Designing a minibinder against Jannaschia Cu-Zn superoxide dismutase

The target is superoxide dismutase [Cu-Zn] from Jannaschia.

Target sequence: MRAAILPLAFAALATPALSDNHVGARVTGDIQNRDGEIIGSISAFETASGIVRVSVQATGLTPGPHAIHFHETGECVGDFTSAGGHIAGGMEHGLVEGGPHPGDMPNALVQDEQVLAVEVFNSRISVEEHLRDSDGAAFIIHEGADDYTSQPSGDAGSRVACAVLNLEPM

Starting binder sequence: MKVEEFEFKNQEELEKILKEQEAILGIADFVGKKVLVINKKEPITPEGIELLGRLGEEFPKETFRNKR

Co-folded model of the target and the binder:
């Protein structure tokens, strides 16, 4: 009998690795504006509660509410139509019956100093399923606010910032 | 969808609130230590939409207004 095998198995069973499983898969991205300037960063990862924690920090945006959404394609080119539509999951957009999209989130407020710093918790998105698939995903900040009802995107206006959320480089 | 406001002291308490409230979405201010929680327990109401709009009242009040 290998008592030494027990320490290895015991260490694996007793390690904080179980809490790392709850942190789960993770994506990150640099947020760029339409001029290609990096204006901030986003991360998304599965928390211990199983809810995905989305952390966003950015500067240089107009004050007020901006729609923020996860989009289906990890490409940030030009006017950001390259990112495709919302990660919709066959759902309706917004705070309506049949919604929200997995990619929908509440509006993010940009403060008077043109600073956005927000954390969003989303139970409908899966980092591995939606944000790390073969096409990747993008995070989009819109010019205007999500009205929470208009299909398919809440009438939020143009896409003013974008981050690619492919496989995390770490 | 029901929108409710909660205070929290730290990340651990915030995640507990989200789980207990069955949140589908939450938006948190870690400076003011408040979170707005959205769940599917009830249909959305004008009061719930107004509460989401009042994020500006807890942050820069002049930067956010609900539909006017």
């Amino acid at each position: 009998m290998r008592a030494a095998i027990l320490p290895l198995a015991f260490a694996a069973l007793a390690t904080p690795a179980l809490s790392d499983n709850h942190v789960g898969a993770r994506v990150t991205g640099d947020i760029q504006n339409r001029d290609g300037e990096i204006i901030g960063s986003i991360s998304a990862f599965e928390t211990a509660s199983g809810i995905v924690r989305v952390s966003v920090q950015a500067t240089g945006l107009t004050p007020g509410p901006h729609a923020i959404h996860f989009h289906e394609t990890g490409e940030c080119v030009g006017d950001f139509t390259s990112a495709g539509g919302h990660i919709a999951g066959g759902m309706e957009h917004g705070l309506v019956e049949g919604g929200p999209h997995p990619g929908d989130m509440p509006n993010a407020l940009v403060q008077d100093e043109q600073v956005l710093a927000v954390e969003v918790f989303n139970s409908r998105i899966s980092v591995e399923e939606h944000l790390r698939d073969s096409d990747g995903a993008a995070f989009i900040i819109h010019e205007g606010a999500d009205d929470y009802t208009s299909q398919p995107s809440g009438d939020a206006g143009s896409r003013v910032a974008c981050a690619v959320l492919n496989l995390e480089p770490m | 969808m029901k929108v409710e406001e909660f205070e929290f002291k730290n990340q651990e308490e915030l995640e507990k609130i989200l789980k207990e409230q069955e949140a589908i979405l939450g938006i948190a201010d870690f400076v003011g230590k408040k979170v707005l929680v959205i769940n599917k327990k009830e249909p959305i109401t004008p009061e719930g939409i107004e509460l989401l709009g009042r994020l500006g009242e807890e942050f820069p009040k002049e930067t956010f207004r609900n539909k006017r």

All structures and binding effects here are computed and would need confirming by experiment.

1. How would you describe the impact of the binder substitution I49→Q on binding? Negative, according to the prediction. In the starting design, our first baseline, I49 in helix 2 rests against target Y148. With glutamine there is no reliable bound model, perhaps because a polar amide suits that aromatic ring less well than a hydrocarbon does. I49 stays.

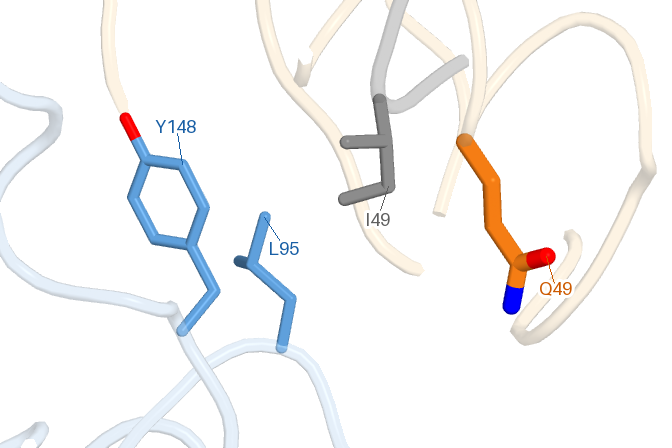
I49→Q is overlaid on the baseline pose near target L95 and Y148, with the old side chain gray, the new one orange and target residues blue. Throughout, dashed lines are the polar contacts of just the one model drawn; some don't hold up in repeat predictions, and the text doesn't count them.

2. Does G26→M undermine what the baseline already does well? Yes, it severely undermines predicted binding. G26 in strand 2 forms a backbone hydrogen bond with target F121, part of a pairing between binder and target strands. The methionine design cannot be placed with confidence, suggesting that a side chain is hard to accommodate here. G26 stays.

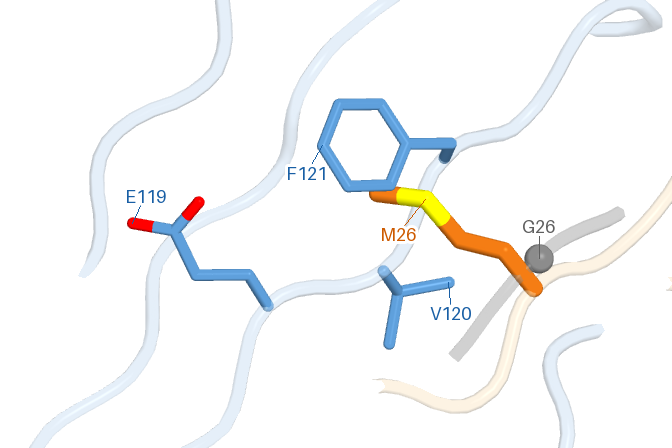
G26→M is overlaid on the baseline pose beside target E119, V120 and F121.

3. Does L14→E + P60→V reduce binding to the target? Yes, predicted binding falls sharply. L14 in helix 1 touches target F121, while P60 in helix 2 has no consistent partner. No dependable complex emerges. A charge beside the phenyl ring is plausibly costly, but its effect cannot be separated from the valine's, and neither is kept.

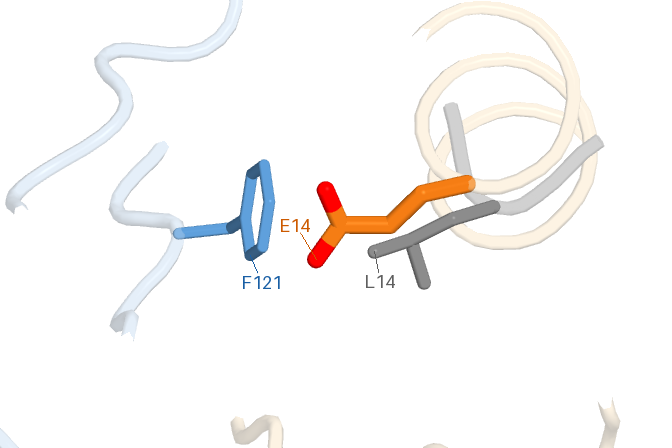
L14→E is overlaid on the baseline pose next to target F121.

4. Would A23→Q strengthen how the binder grips the target? No, the modelled grip is much weaker. A23, in the loop before strand 2, hydrogen-bonds to target S123 through its backbone. Glutamine could in principle do the same, yet this design has no convincing bound position. The contacts do not explain why, and alanine stays.

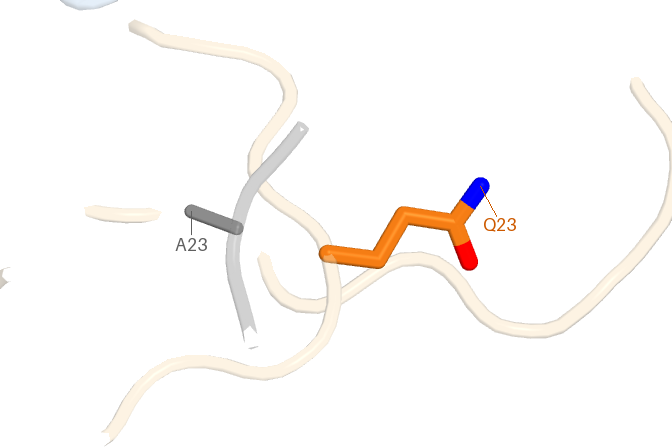
A23→Q is overlaid on the baseline pose, with no target residue near enough to draw.

5. Does T63→I + F64→I give the target a stronger partner than the baseline? No, a far weaker one is predicted. Neither original residue, both in helix 2, touches the target consistently, and the new design's placement is uncertain. The pair might disturb the binder's own packing, though the contacts offer no explanation. Both are dropped.

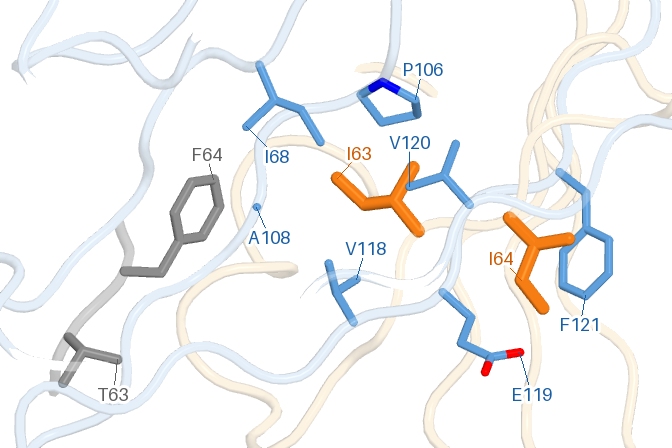
T63→I + F64→I is overlaid on the baseline pose near target P106, A108, V118 and V120.

6. Does E15→F + A23→Y raise, lower or preserve binding? It lowers computed binding greatly. In the baseline, E15 in helix 1 lies against target T47, and the binder's A23 backbone bonds to target S123. With both rings added, no trustworthy pose is found. Either may be too bulky beside these small polar residues, and the baseline stands.

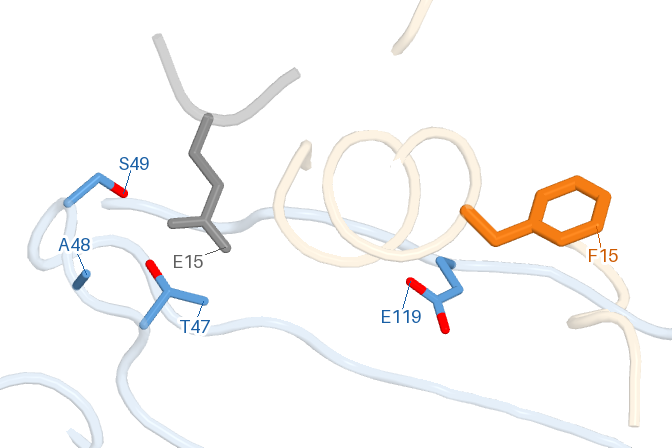
E15→F is overlaid on the baseline pose near target T47, A48, S49 and E119.

7. What impact does G26→N have on binding? Strongly negative, the prediction says. Asparagine often replaces glycine in turns, but this glycine lies in a strand, bonded to target F121. As with methionine, the complex becomes uncertain, so a shorter, polar side chain seems to fit no more comfortably. Glycine remains.

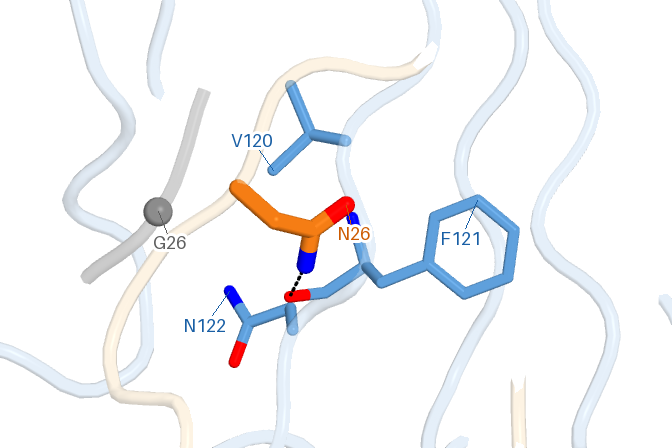
G26→N is shown with target V120, F121 and N122.

8. Does G26→Q undermine the baseline's hold on the target? Yes, the expected hold is far weaker. Where glycine pairs with the backbone of target F121, glutamine leaves no reliable arrangement to inspect. Since polar and nonpolar replacements both fare poorly, size or backbone geometry probably matters more than polarity. The baseline is unchanged.

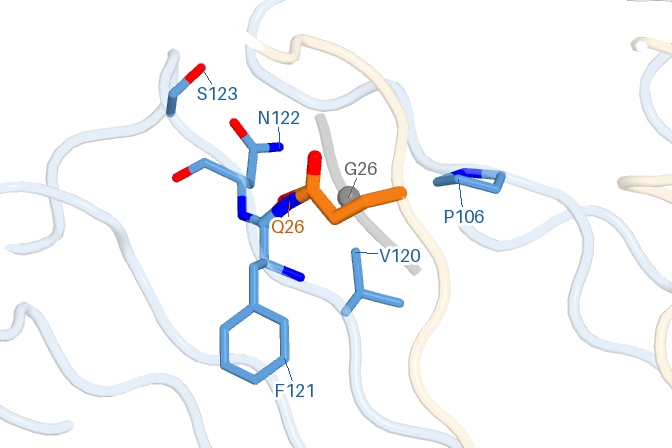
G26→Q is shown with target P106 and V120 through S123.

9. Does L18→Q reduce binding? Yes, a large reduction is predicted. L18 in helix 1 nestles against target I51 and F121, and the glutamine design has no well-defined bound position. An amide probably covers this hydrophobic patch poorly, because it gives up water without gaining hydrogen bonds from those side chains. L18 stays.

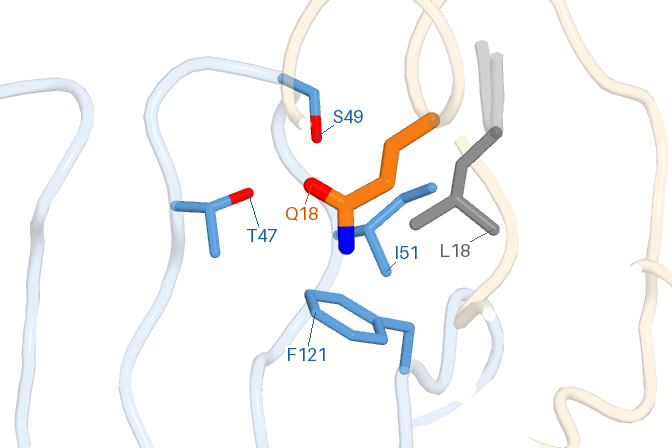
L18→Q is overlaid on the baseline pose near target T47, S49, I51 and F121.

10. Would E57→W + P60→Q strengthen the binder's grip? Yes, the predicted grip is much stronger. Neither of these helix 2 positions has a steady target contact in the baseline. Now W57 lies against target L109 and Q111, while Q60 hydrogen-bonds to the backbone of target N107 and L109 and touches A108, L109 and V118. Elsewhere, binder E15 gains a hydrogen bond to target S49, binder K40 bonds to the backbone of target E97, and binder T63 meets target A117. Glutamine's amide suits exposed loop backbone, and removing proline may steady the helix, but this comparison cannot divide the credit. The pair enters the new baseline.

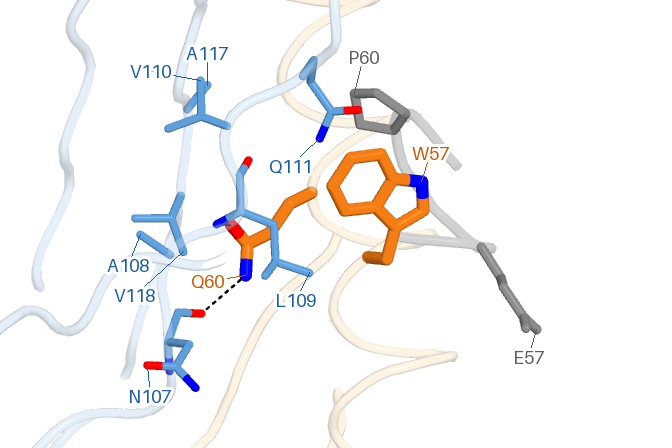
E57→W + P60→Q is shown near target N107, A108, L109, Q111 and V118, with the old binder overlaid on the new pose.

11. Does L25→W give the target a stronger partner than this baseline? Yes, a stronger one is expected. L25 in strand 2 contacts target M105, P106 and N122. Tryptophan keeps these, reaches target L95, P100, D104 and Y148, and hydrogen-bonds to the D104 backbone. Its broad ring appears to fill the space among these loops while supplying an NH donor. Binder K40 also gains a bond to the backbone of target V96, while binder M1 loses touch with target P100. W25 joins the baseline.

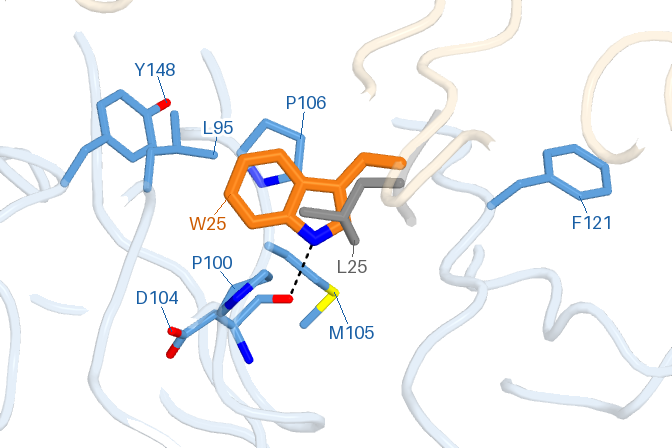
L25→W is shown among target L95, P100, D104, M105, P106 and Y148.

12. Does W25→Q raise, lower or preserve binding? It lowers predicted binding steeply. Glutamine still bonds to the backbone of target D104 and touches M105 and P106, but gives up target L95, P100, N122 and Y148. Binder E15 also loses its packing against target T47. The hydrogen bond alone seems insufficient without the ring's broad surface, so W25 stays.

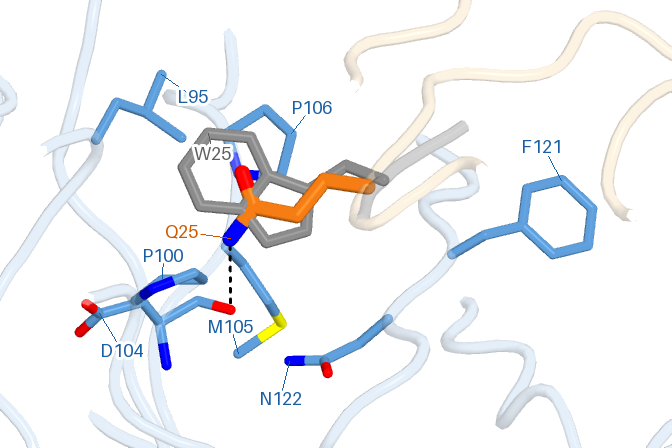
W25→Q is shown among target L95, P100, D104, M105, P106 and N122.

13. How would you describe the impact of A23→N + W25→Y? Negative, as modelled. Binder N23 keeps the backbone bond to target S123 and adds a further hydrogen bond to it. Binder Y25 still bonds to target D104 and contacts M105, P106 and N122, but no longer reaches L95, P100 or Y148. The smaller ring may account for the decline, although position 23 could contribute. Neither is kept.

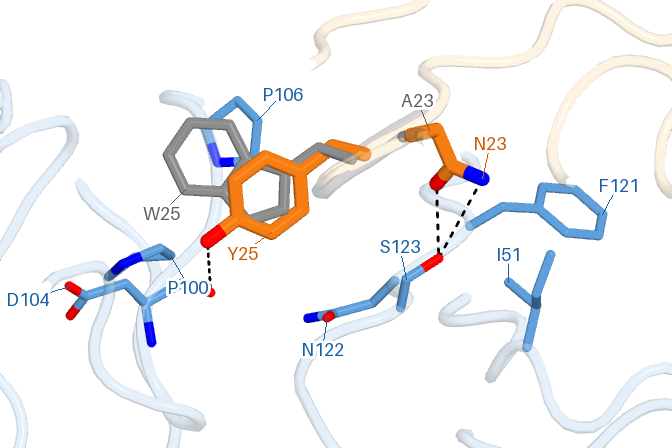
A23→N + W25→Y is shown with target P100, D104, P106, N122 and S123.

14. Does L18→I + L52→K undermine what the baseline does well? Yes, computed binding is weaker. Binder I18 touches target I51 and F121 just as leucine does. In helix 2, however, L52 leans on target Y148, whereas K52 finds no lasting partner. That lost hydrophobic contact is the likelier cause, though isoleucine's different shape may matter too. Both leucines stay.

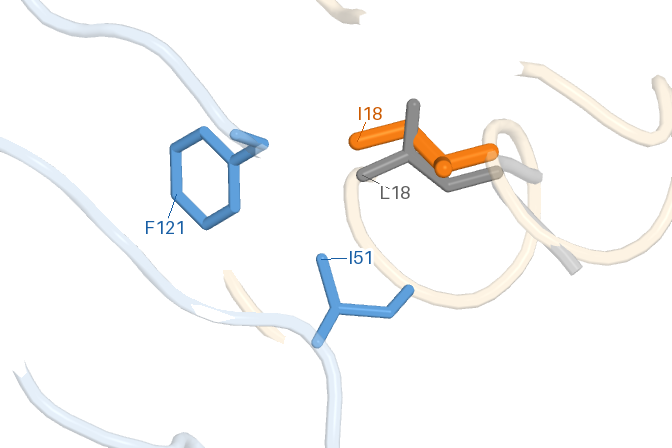
L18→I is shown beside target I51 and F121.

15. Does W57→E reduce binding? No, it greatly increases predicted binding. In the current baseline, W57 in helix 2 touches target P65 and L109, and glutamate touches the same residues, so the contacts do not explain the gain. A partly exposed site might prefer a charged, helix-friendly residue. Because this restores the starting residue, it suggests that Q60 drives the gain in design 10. E57 is carried forward.

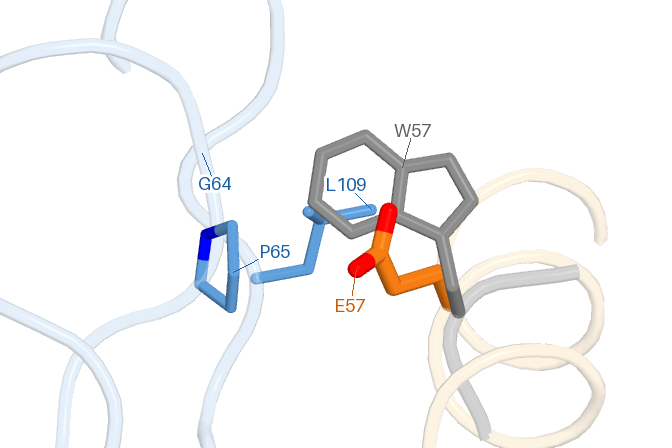
W57→E is shown beside target G64, P65 and L109.

16. Would G26→V + F30→Y strengthen the grip? No, the predicted grip weakens greatly. Binder V26 keeps the backbone bond to target F121 and now also presses against that residue. In the loop after strand 2, F30 contacts target R53, E119 and F121, while Y30 keeps only E119, adding a hydrogen bond to it. Helix 1 loses its Q11 and E15 hydrogen bonds to target R53 and T47, respectively, and its L14 contact with target F121. Binder Q60 and F64 gain contacts with target V118 and A117, but these apparently do not compensate. Valine may crowd its neighbors away from F121, though either substitution could be responsible. Neither is kept.

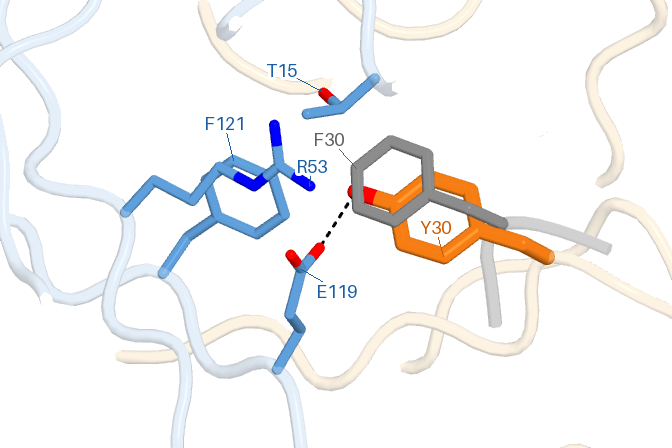
F30→Y is shown with target T15, R53, E119 and F121.

The best overall is design 15, which differs from the start by L25→W + P60→Q and is predicted to bind far better, with a confidently modelled interface.

Final binder sequence: MKVEEFEFKNQEELEKILKEQEAIWGIADFVGKKVLVINKKEPITPEGIELLGRLGEEFQKETFRNKR

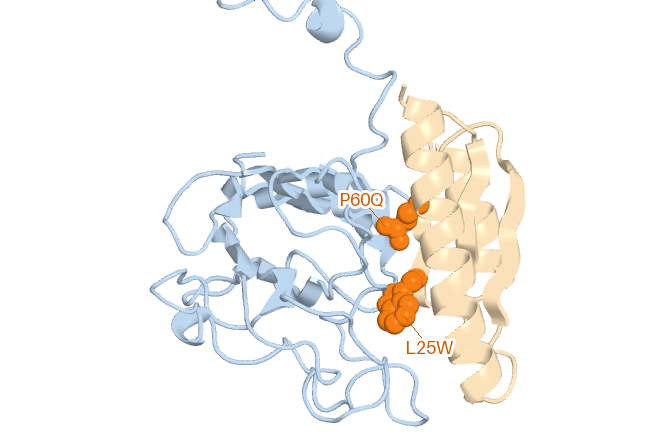
The final complex shows the target in pale blue and the binder in pale orange, with side chains that differ from the start as orange spheres.

The predictions favor a binder whose residues 23 to 28 run along target E119 to S123, held by backbone hydrogen bonds. Within that stretch they favor alanine at 23, glycine at 26 and tryptophan at 25, whose ring spans the target's loops and bonds to its D104 backbone. On either side, they favor hydrophobic cover: binder L14, L18 and F30 around target F121, and binder I49 and L52 against target Y148. In helix 2, they favor glutamine at 60, bonding to the backbone of target N107 and L109, and glutamate over tryptophan at 57.

They argue against adding a side chain at binder position 26, enlarging 23, shrinking 25, or putting a polar amide at 18 or 49. Charges at 14 and 52 and tyrosine at 30 also look unfavorable, although that evidence comes only from paired substitutions.